Engineer: The target is a DUF2577 domain-containing protein from Clostridium.

Target sequence: MFKDRENIAPPNFLIGKVVTLDPIKISINNGAAYFTEGQNLKVCETLKTMTGTIIVNGESQTFSIKRDLNENDEILCFPLNNKYFIAFDKI

Starting nanobody, numbered sequentially along the chain: QVQLQESGGGLVQAGGSLRLSCTYSGQDVDIFFIGWFRQAPGKERETVATIFFDDDLTQYADAVKGRFTISRDNAKDTVYLEMNSLKPEDTAVYYCASFSIDRYYNYRFNWGQGTQVTVSS

Analyst: All structures and binding outcomes here are computational predictions, and none has been measured.

Engineer: The first design is Q59Y/F99S. What does it do?

Analyst: Q59 in CDR2 packs against target Y34 and hydrogen-bonds to its backbone, while F99 in CDR3 rests on target L14, I28 and F85. Predicted affinity falls, and no reliable pose emerges. Losing either the polar anchor or the hydrophobic ring could be responsible.

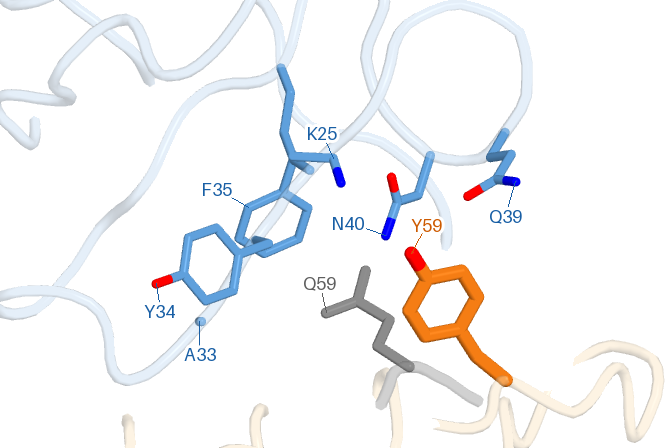
Q59Y near target A33, Y34 and F35, with the old side chain gray, the new one orange and target residues blue. Only one of the repeated predictions is pictured each time, with dashes for its possible hydrogen bonds; the description keeps to bonds found in a majority of the models.

Engineer: What about F52W/Y105N/F109K?

Analyst: F52 in CDR2 touches target F35; in CDR3, Y105 meets target P11 and F109 meets target A32. The predicted effect is negative. With three aromatics changed and no dependable pose, the cause stays open.

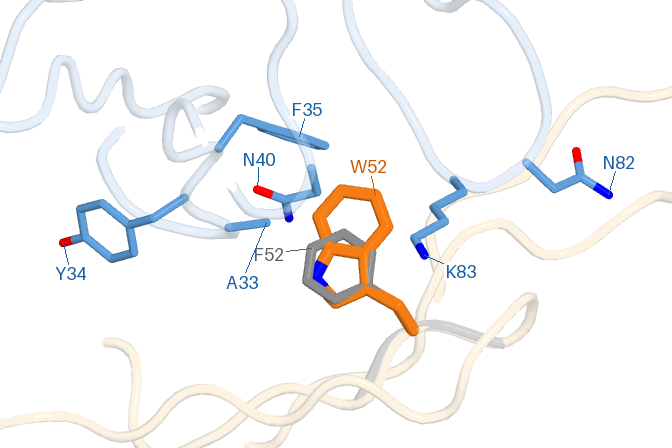
F52W laid onto the earlier pose, near target A33, Y34 and F35.

Engineer: And F33L alone?

Analyst: F33 in CDR1 lies against target I28 and A33. The swap is expected to reduce affinity, and the binding pose becomes uncertain. Leucine is also hydrophobic, so this patch probably needs the ring's reach or flat shape.

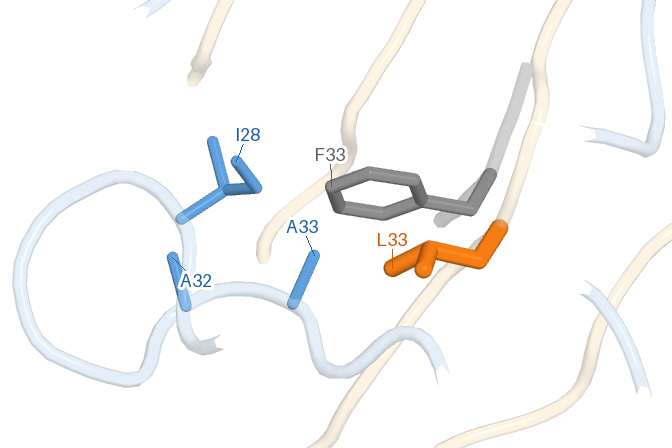
F33L beside target I28, A32 and A33.

Engineer: How does Q59I fare?

Analyst: It replaces the glutamine bonded to target Y34's backbone. Predicted affinity falls, with no trustworthy pose. Isoleucine's side chain cannot hydrogen-bond, which suggests that hydrophobic packing is no substitute here.

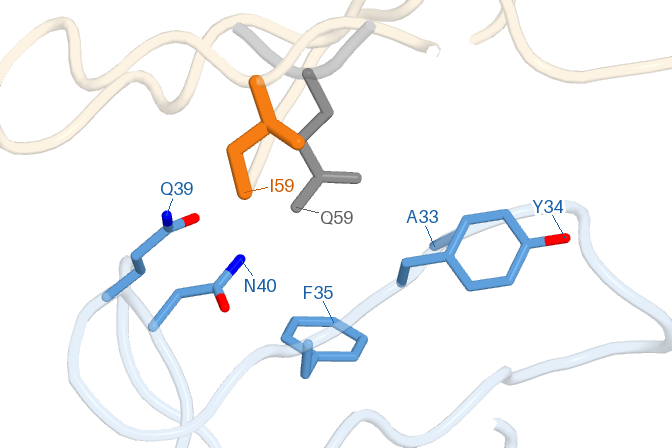
Q59I near target A33, Y34 and F35.

Engineer: What happens with F32I/Y107I?

Analyst: F32 in CDR1 covers target P79, N81, N82 and F85. Y107 in CDR3 packs on target N12, L14 and P79 and bonds to N12's backbone. The pair is expected to enhance affinity and becomes the baseline.

I32 only grazes the target. I107 loses the hydrogen bond but adds target F13 to its packing. Elsewhere, binder Y105 bonds to target L80's backbone, binder T47 and F52 gain packing, and F109 leaves target A32. Smaller side chains may let the loops settle better, though neither swap is isolated.

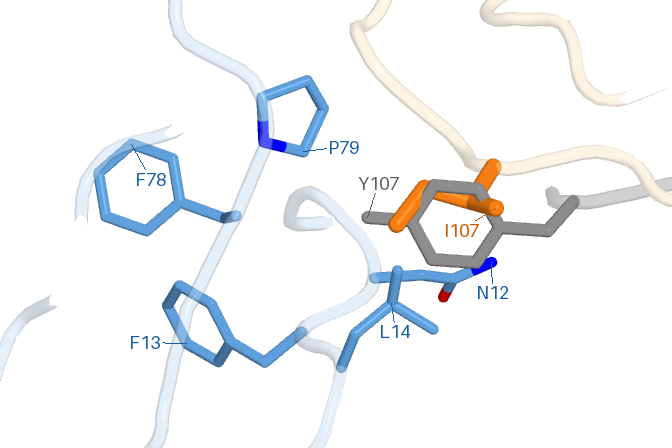
Y107I among target N12, F13, L14 and P79.

Engineer: From there, F99L/F109M?

Analyst: F99 spans target L14, I28 and F85, and F109 now rests on target N29. Predicted affinity is about unchanged, so the baseline stays. L99 keeps only L14, M109 brushes target N29 and A32, and binder F33 loses target I28. The thinner contacts don't explain the even result.

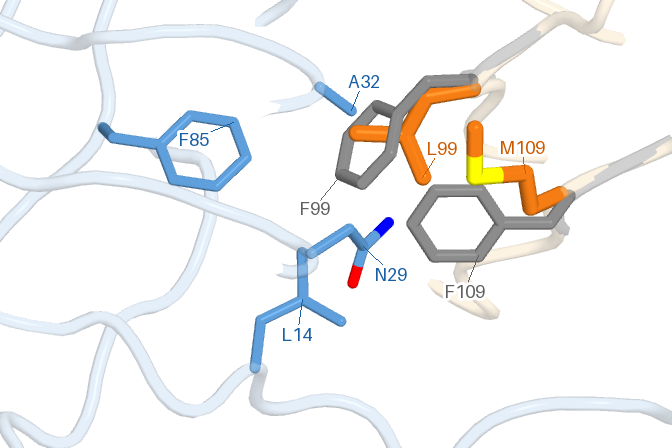
F99L/F109M with the old binder laid onto the new pose, near target L14, N29, A32 and F85.

Engineer: What of L57S/Y105W?

Analyst: L57 in CDR2 skims target Q39 and N40, and Y105 bonds to target L80's backbone. The predicted effect is neutral, and neither swap is kept. S57 has no lasting contact, while W105 packs on L80, perhaps making up for the lost bond.

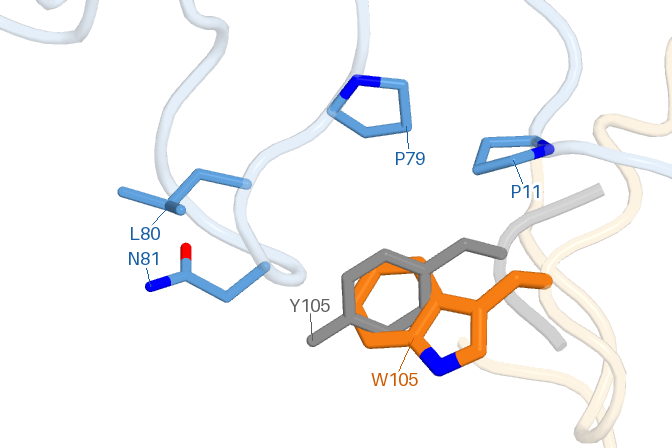
Y105W near target P11, P79, L80 and N81.

Engineer: How about I32T/D54H?

Analyst: I32 lightly touches target N81, N82 and F85, and D54 in CDR2 lies against target K83. Predicted affinity rises, and both swaps join the baseline.

T32 grazes target F35 and N82, and H54 still packs on K83. The new contacts appear in CDR3: N106 reaches target P10, while I107 adds target F85 and a backbone-to-backbone hydrogen bond with target P11. The benefit may therefore be indirect, through how the binder sits.

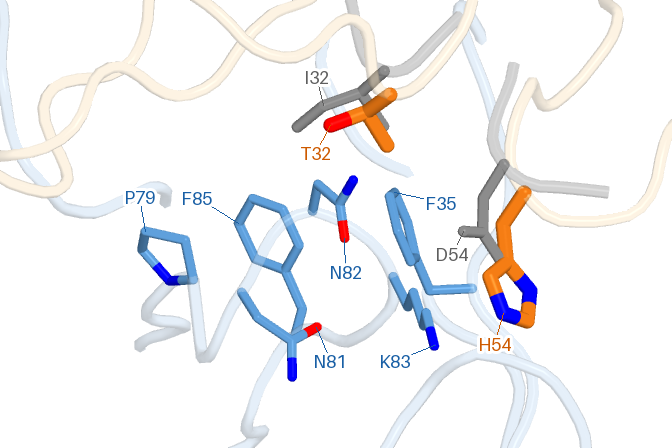
D54H and I32T near target F35, N81, N82 and K83.

Engineer: And H54D/I107P?

Analyst: H54 leans on target K83. I107 has that bond to target P11 and packs on target N12, F13, L14, P79 and F85. This design is expected to hurt binding. D54 still meets K83, but P107 holds no stable contact. Proline restricts the backbone and lacks an amide hydrogen, making it the likelier cause, though the swaps come together.

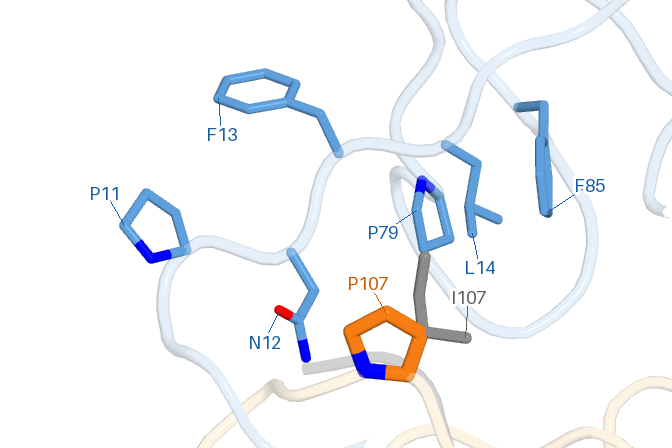
I107P near target P11, N12, F13, L14, P79 and F85.

Engineer: What does F109W do?

Analyst: F109 makes only glancing contact with target N29 in the baseline. The predicted effect is positive, and W109 is carried forward. It packs on both N29 and A32 of the target, so the larger ring probably bridges a gap that phenylalanine leaves open.

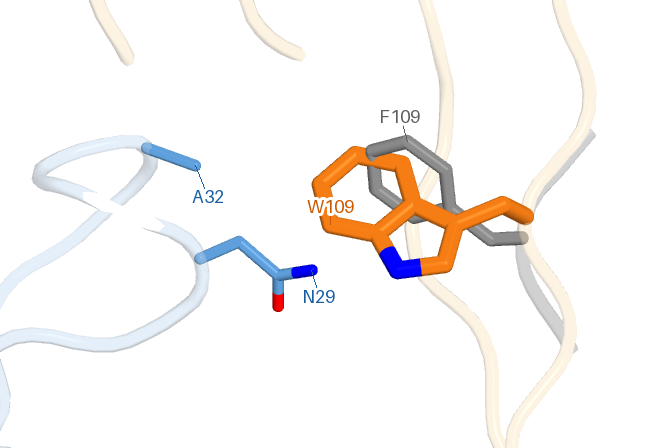
F109W beside target N29 and A32.

Engineer: And I31V?

Analyst: I31 in CDR1 just brushes target N82. Predicted affinity holds level, and the baseline keeps isoleucine. Valine brushes the same residue, so the missing carbon seems to matter little at this edge.

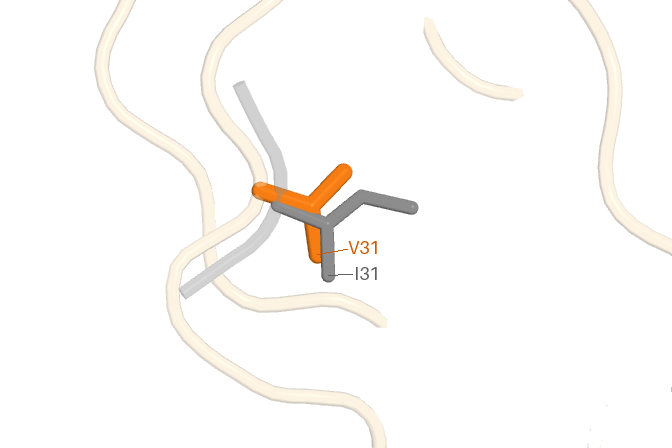
I31V, with no target residue close enough to be drawn.

Engineer: What does H54D/I107P do with W109 in place?

Analyst: H54 still meets target K83, and I107 bonds to target P11 while packing on target F13, L14, P79 and F85. The pair is again expected to reduce affinity.

D54 now forms a salt bridge with K83, and binder D30 bonds to target N82. However, P107 retains only L14, which binder F99 loses. The added polar contacts apparently cannot repay the disruption in CDR3.

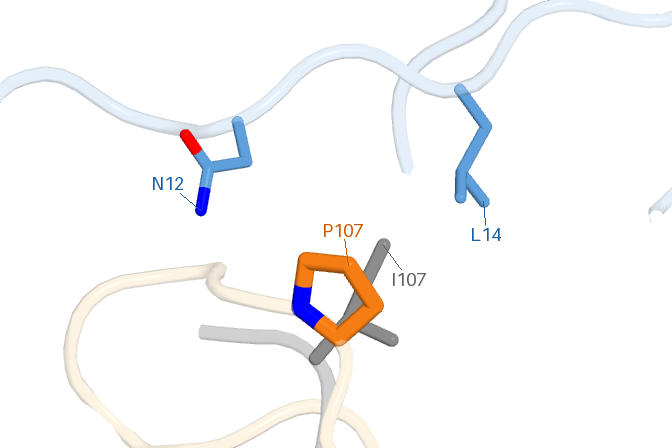
I107P with the old binder laid onto the new pose, near target N12 and L14.

Engineer: What about Q59W/N110V?

Analyst: Q59 holds target Y34 through packing and its backbone bond; N110 in CDR3 has no regular contact. Predicted affinity falls sharply, leaving no convincing pose. N110V may contribute, but designs with tyrosine, isoleucine and tryptophan at 59 all fare worse, suggesting that glutamine's slim shape and amide suit this spot.

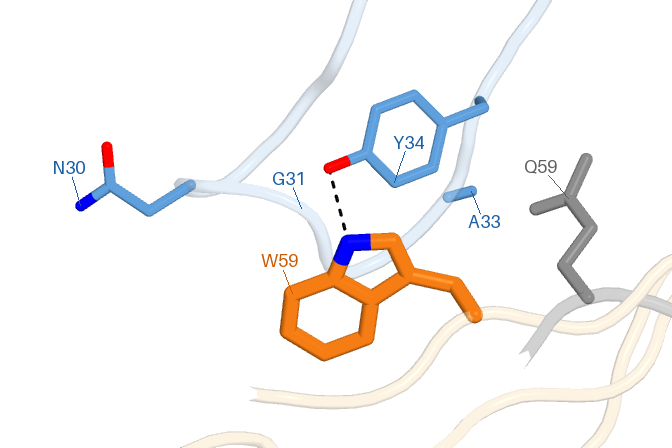
Q59W near target N30, G31, A33 and Y34.

Engineer: How does I101H compare?

Analyst: I101 in CDR3 sits against target P79. The swap is expected to hurt. H101 packs on target N81 instead, and binder H54 picks up target N82. A polar ring probably matches the proline's nonpolar surface less well than an aliphatic side chain does.

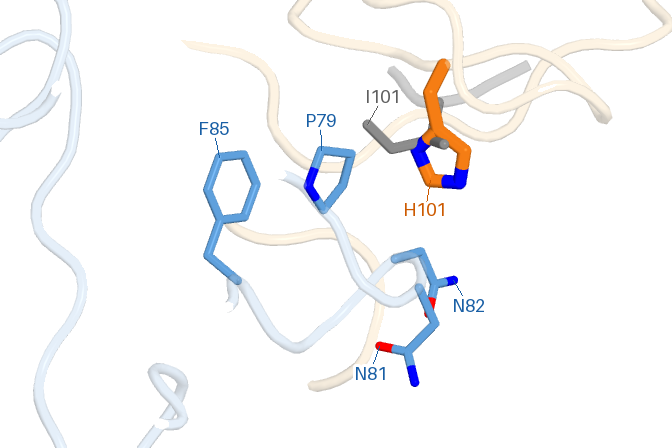
I101H near target P79, N81, N82 and F85.

Engineer: And I101V/N106Y?

Analyst: I101 contacts target P79, and N106 contacts target P10. Predicted affinity rises, making this the baseline. V101 preserves the P79 contact, Y106 covers target P10 and N12, and binder T32 now packs on target N82. Aromatic rings often sit well against proline, so Y106 is a plausible contributor, but the credit can't be divided.

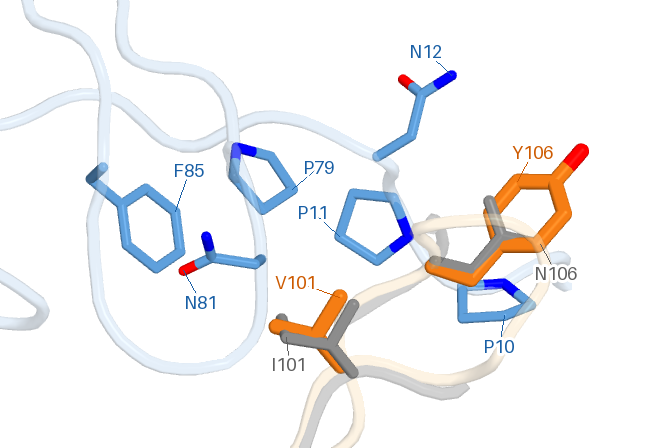
N106Y and I101V near target P10, N12 and P79.

Engineer: What follows from Y106R/R108Y?

Analyst: Y106 lies on target P10 and N12, and R108, also in CDR3, lies on P10. No real change in affinity is predicted, so the baseline stands. Both new residues touch P10, the N12 contact goes, and binder Y105 packs on target L80. Exchanging the ring and the charge may leave P10 similarly covered.

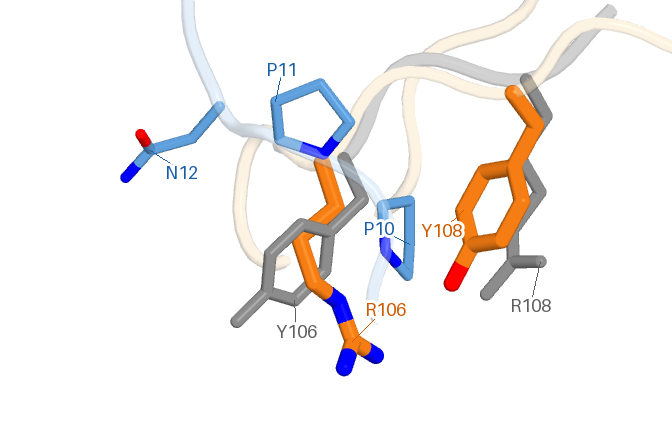
Y106R and R108Y beside target P10, P11 and N12.

Engineer: What about F99L by itself?

Analyst: F99 still bridges target L14, I28 and F85. The predicted effect is strongly negative. L99 reaches only F85. Binder I107 gains target N12 but loses F85 and its bond to target P11, and binder T32 loses its packing on target N82.

Leucine probably underfills this hydrophobic patch. Since F99L/F109M is neutral on an earlier baseline, the cost seems to depend on the surrounding residues.

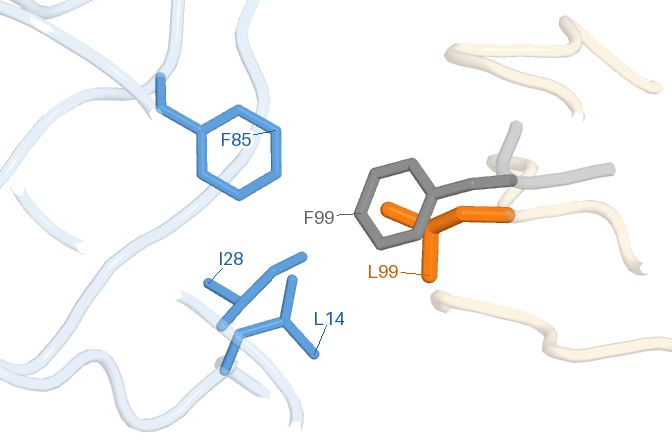
F99L among target L14, I28 and F85.

Engineer: And I31V/R108Y?

Analyst: I31 skims target N82, and R108 rests on target P10. Predicted affinity stays about the same, and neither swap is adopted. Both replacements keep those contacts, which may be why little changes, even though binder H54 gains a hydrogen bond to target K83.

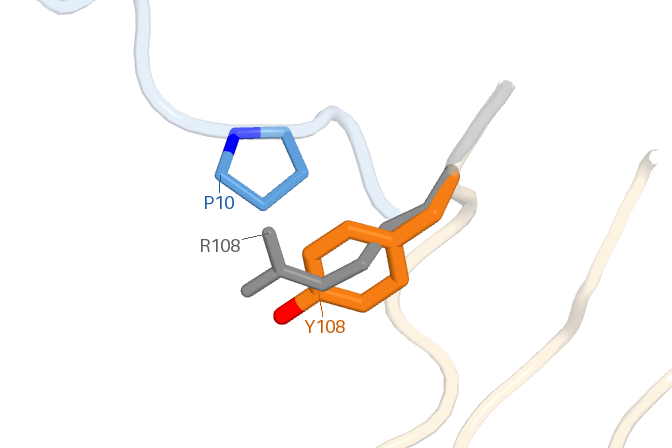
R108Y beside target P10.

Engineer: How does V29G/Y105N/R108Y do?

Analyst: V29 in CDR1 has no persistent contact, Y105 now only grazes target P11, N12, P79 and L80, and R108 meets target P10. Together the swaps are expected to enhance affinity, and all are kept.

G29's backbone bonds to target N82, N105 packs on target P79 and bonds to its backbone, and Y108 stays on P10. Binder V101 adds target N81 and N82, and I107 packs on P11. Glycine's flexibility and asparagine's compact amide may allow a closer fit. R108Y appears in two neutral designs, which hints that the other swaps matter more, though none is isolated.

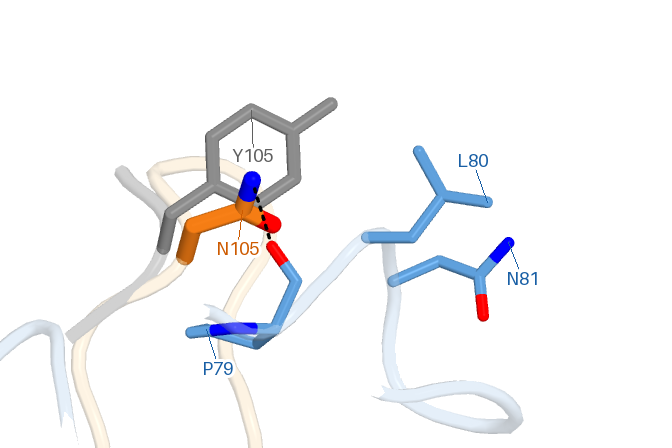
Y105N near target P79, L80 and N81.

Engineer: Which design is best overall?

Analyst: That last one, with a confidently modelled interface and predicted affinity far above the start. It carries V29G/I32T/D54H/I101V/Y105N/N106Y/Y107I/R108Y/F109W.

Final sequence: QVQLQESGGGLVQAGGSLRLSCTYSGQDGDITFIGWFRQAPGKERETVATIFFHDDLTQYADAVKGRFTISRDNAKDTVYLEMNSLKPEDTAVYYCASFSVDRYNYIYWNWGQGTQVTVSS

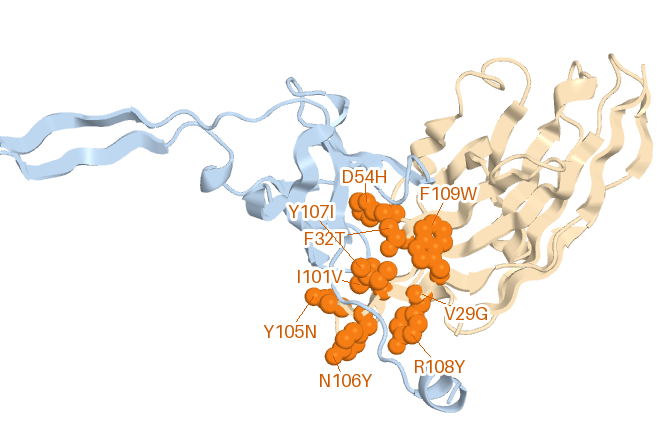
The whole final complex, with the target pale blue, the binder pale orange and side chains that differ from the start as orange spheres.

Engineer: So what does this target want from a binder?

Analyst: The predictions favor aromatic cover on its strands: binder F99 on target L14, I28 and F85, binder F33 and F52 around target A33 and F35, and binder W109 on target N29 and A32. Single swaps support the choices at 33, 99 and 109. Compact aliphatic side chains suit binder 101 and 107, around target P79 and the P11 to L14 loop.

They also favor hydrogen bonds to the target's backbone, above all from binder Q59 to Y34, and also from T47 to G31, T32 to N82, N105 to P79 and I107 to P11. Binder G29, H54, Y106 and Y108 have support only in combinations, while position 31 accepts isoleucine or valine.

The predictions argue against leucine at 33 or 99, hydrophobic or aromatic replacements for Q59, histidine at 101 and probably proline at 107, whose pairing with D54 fares worse even with a salt bridge to target K83.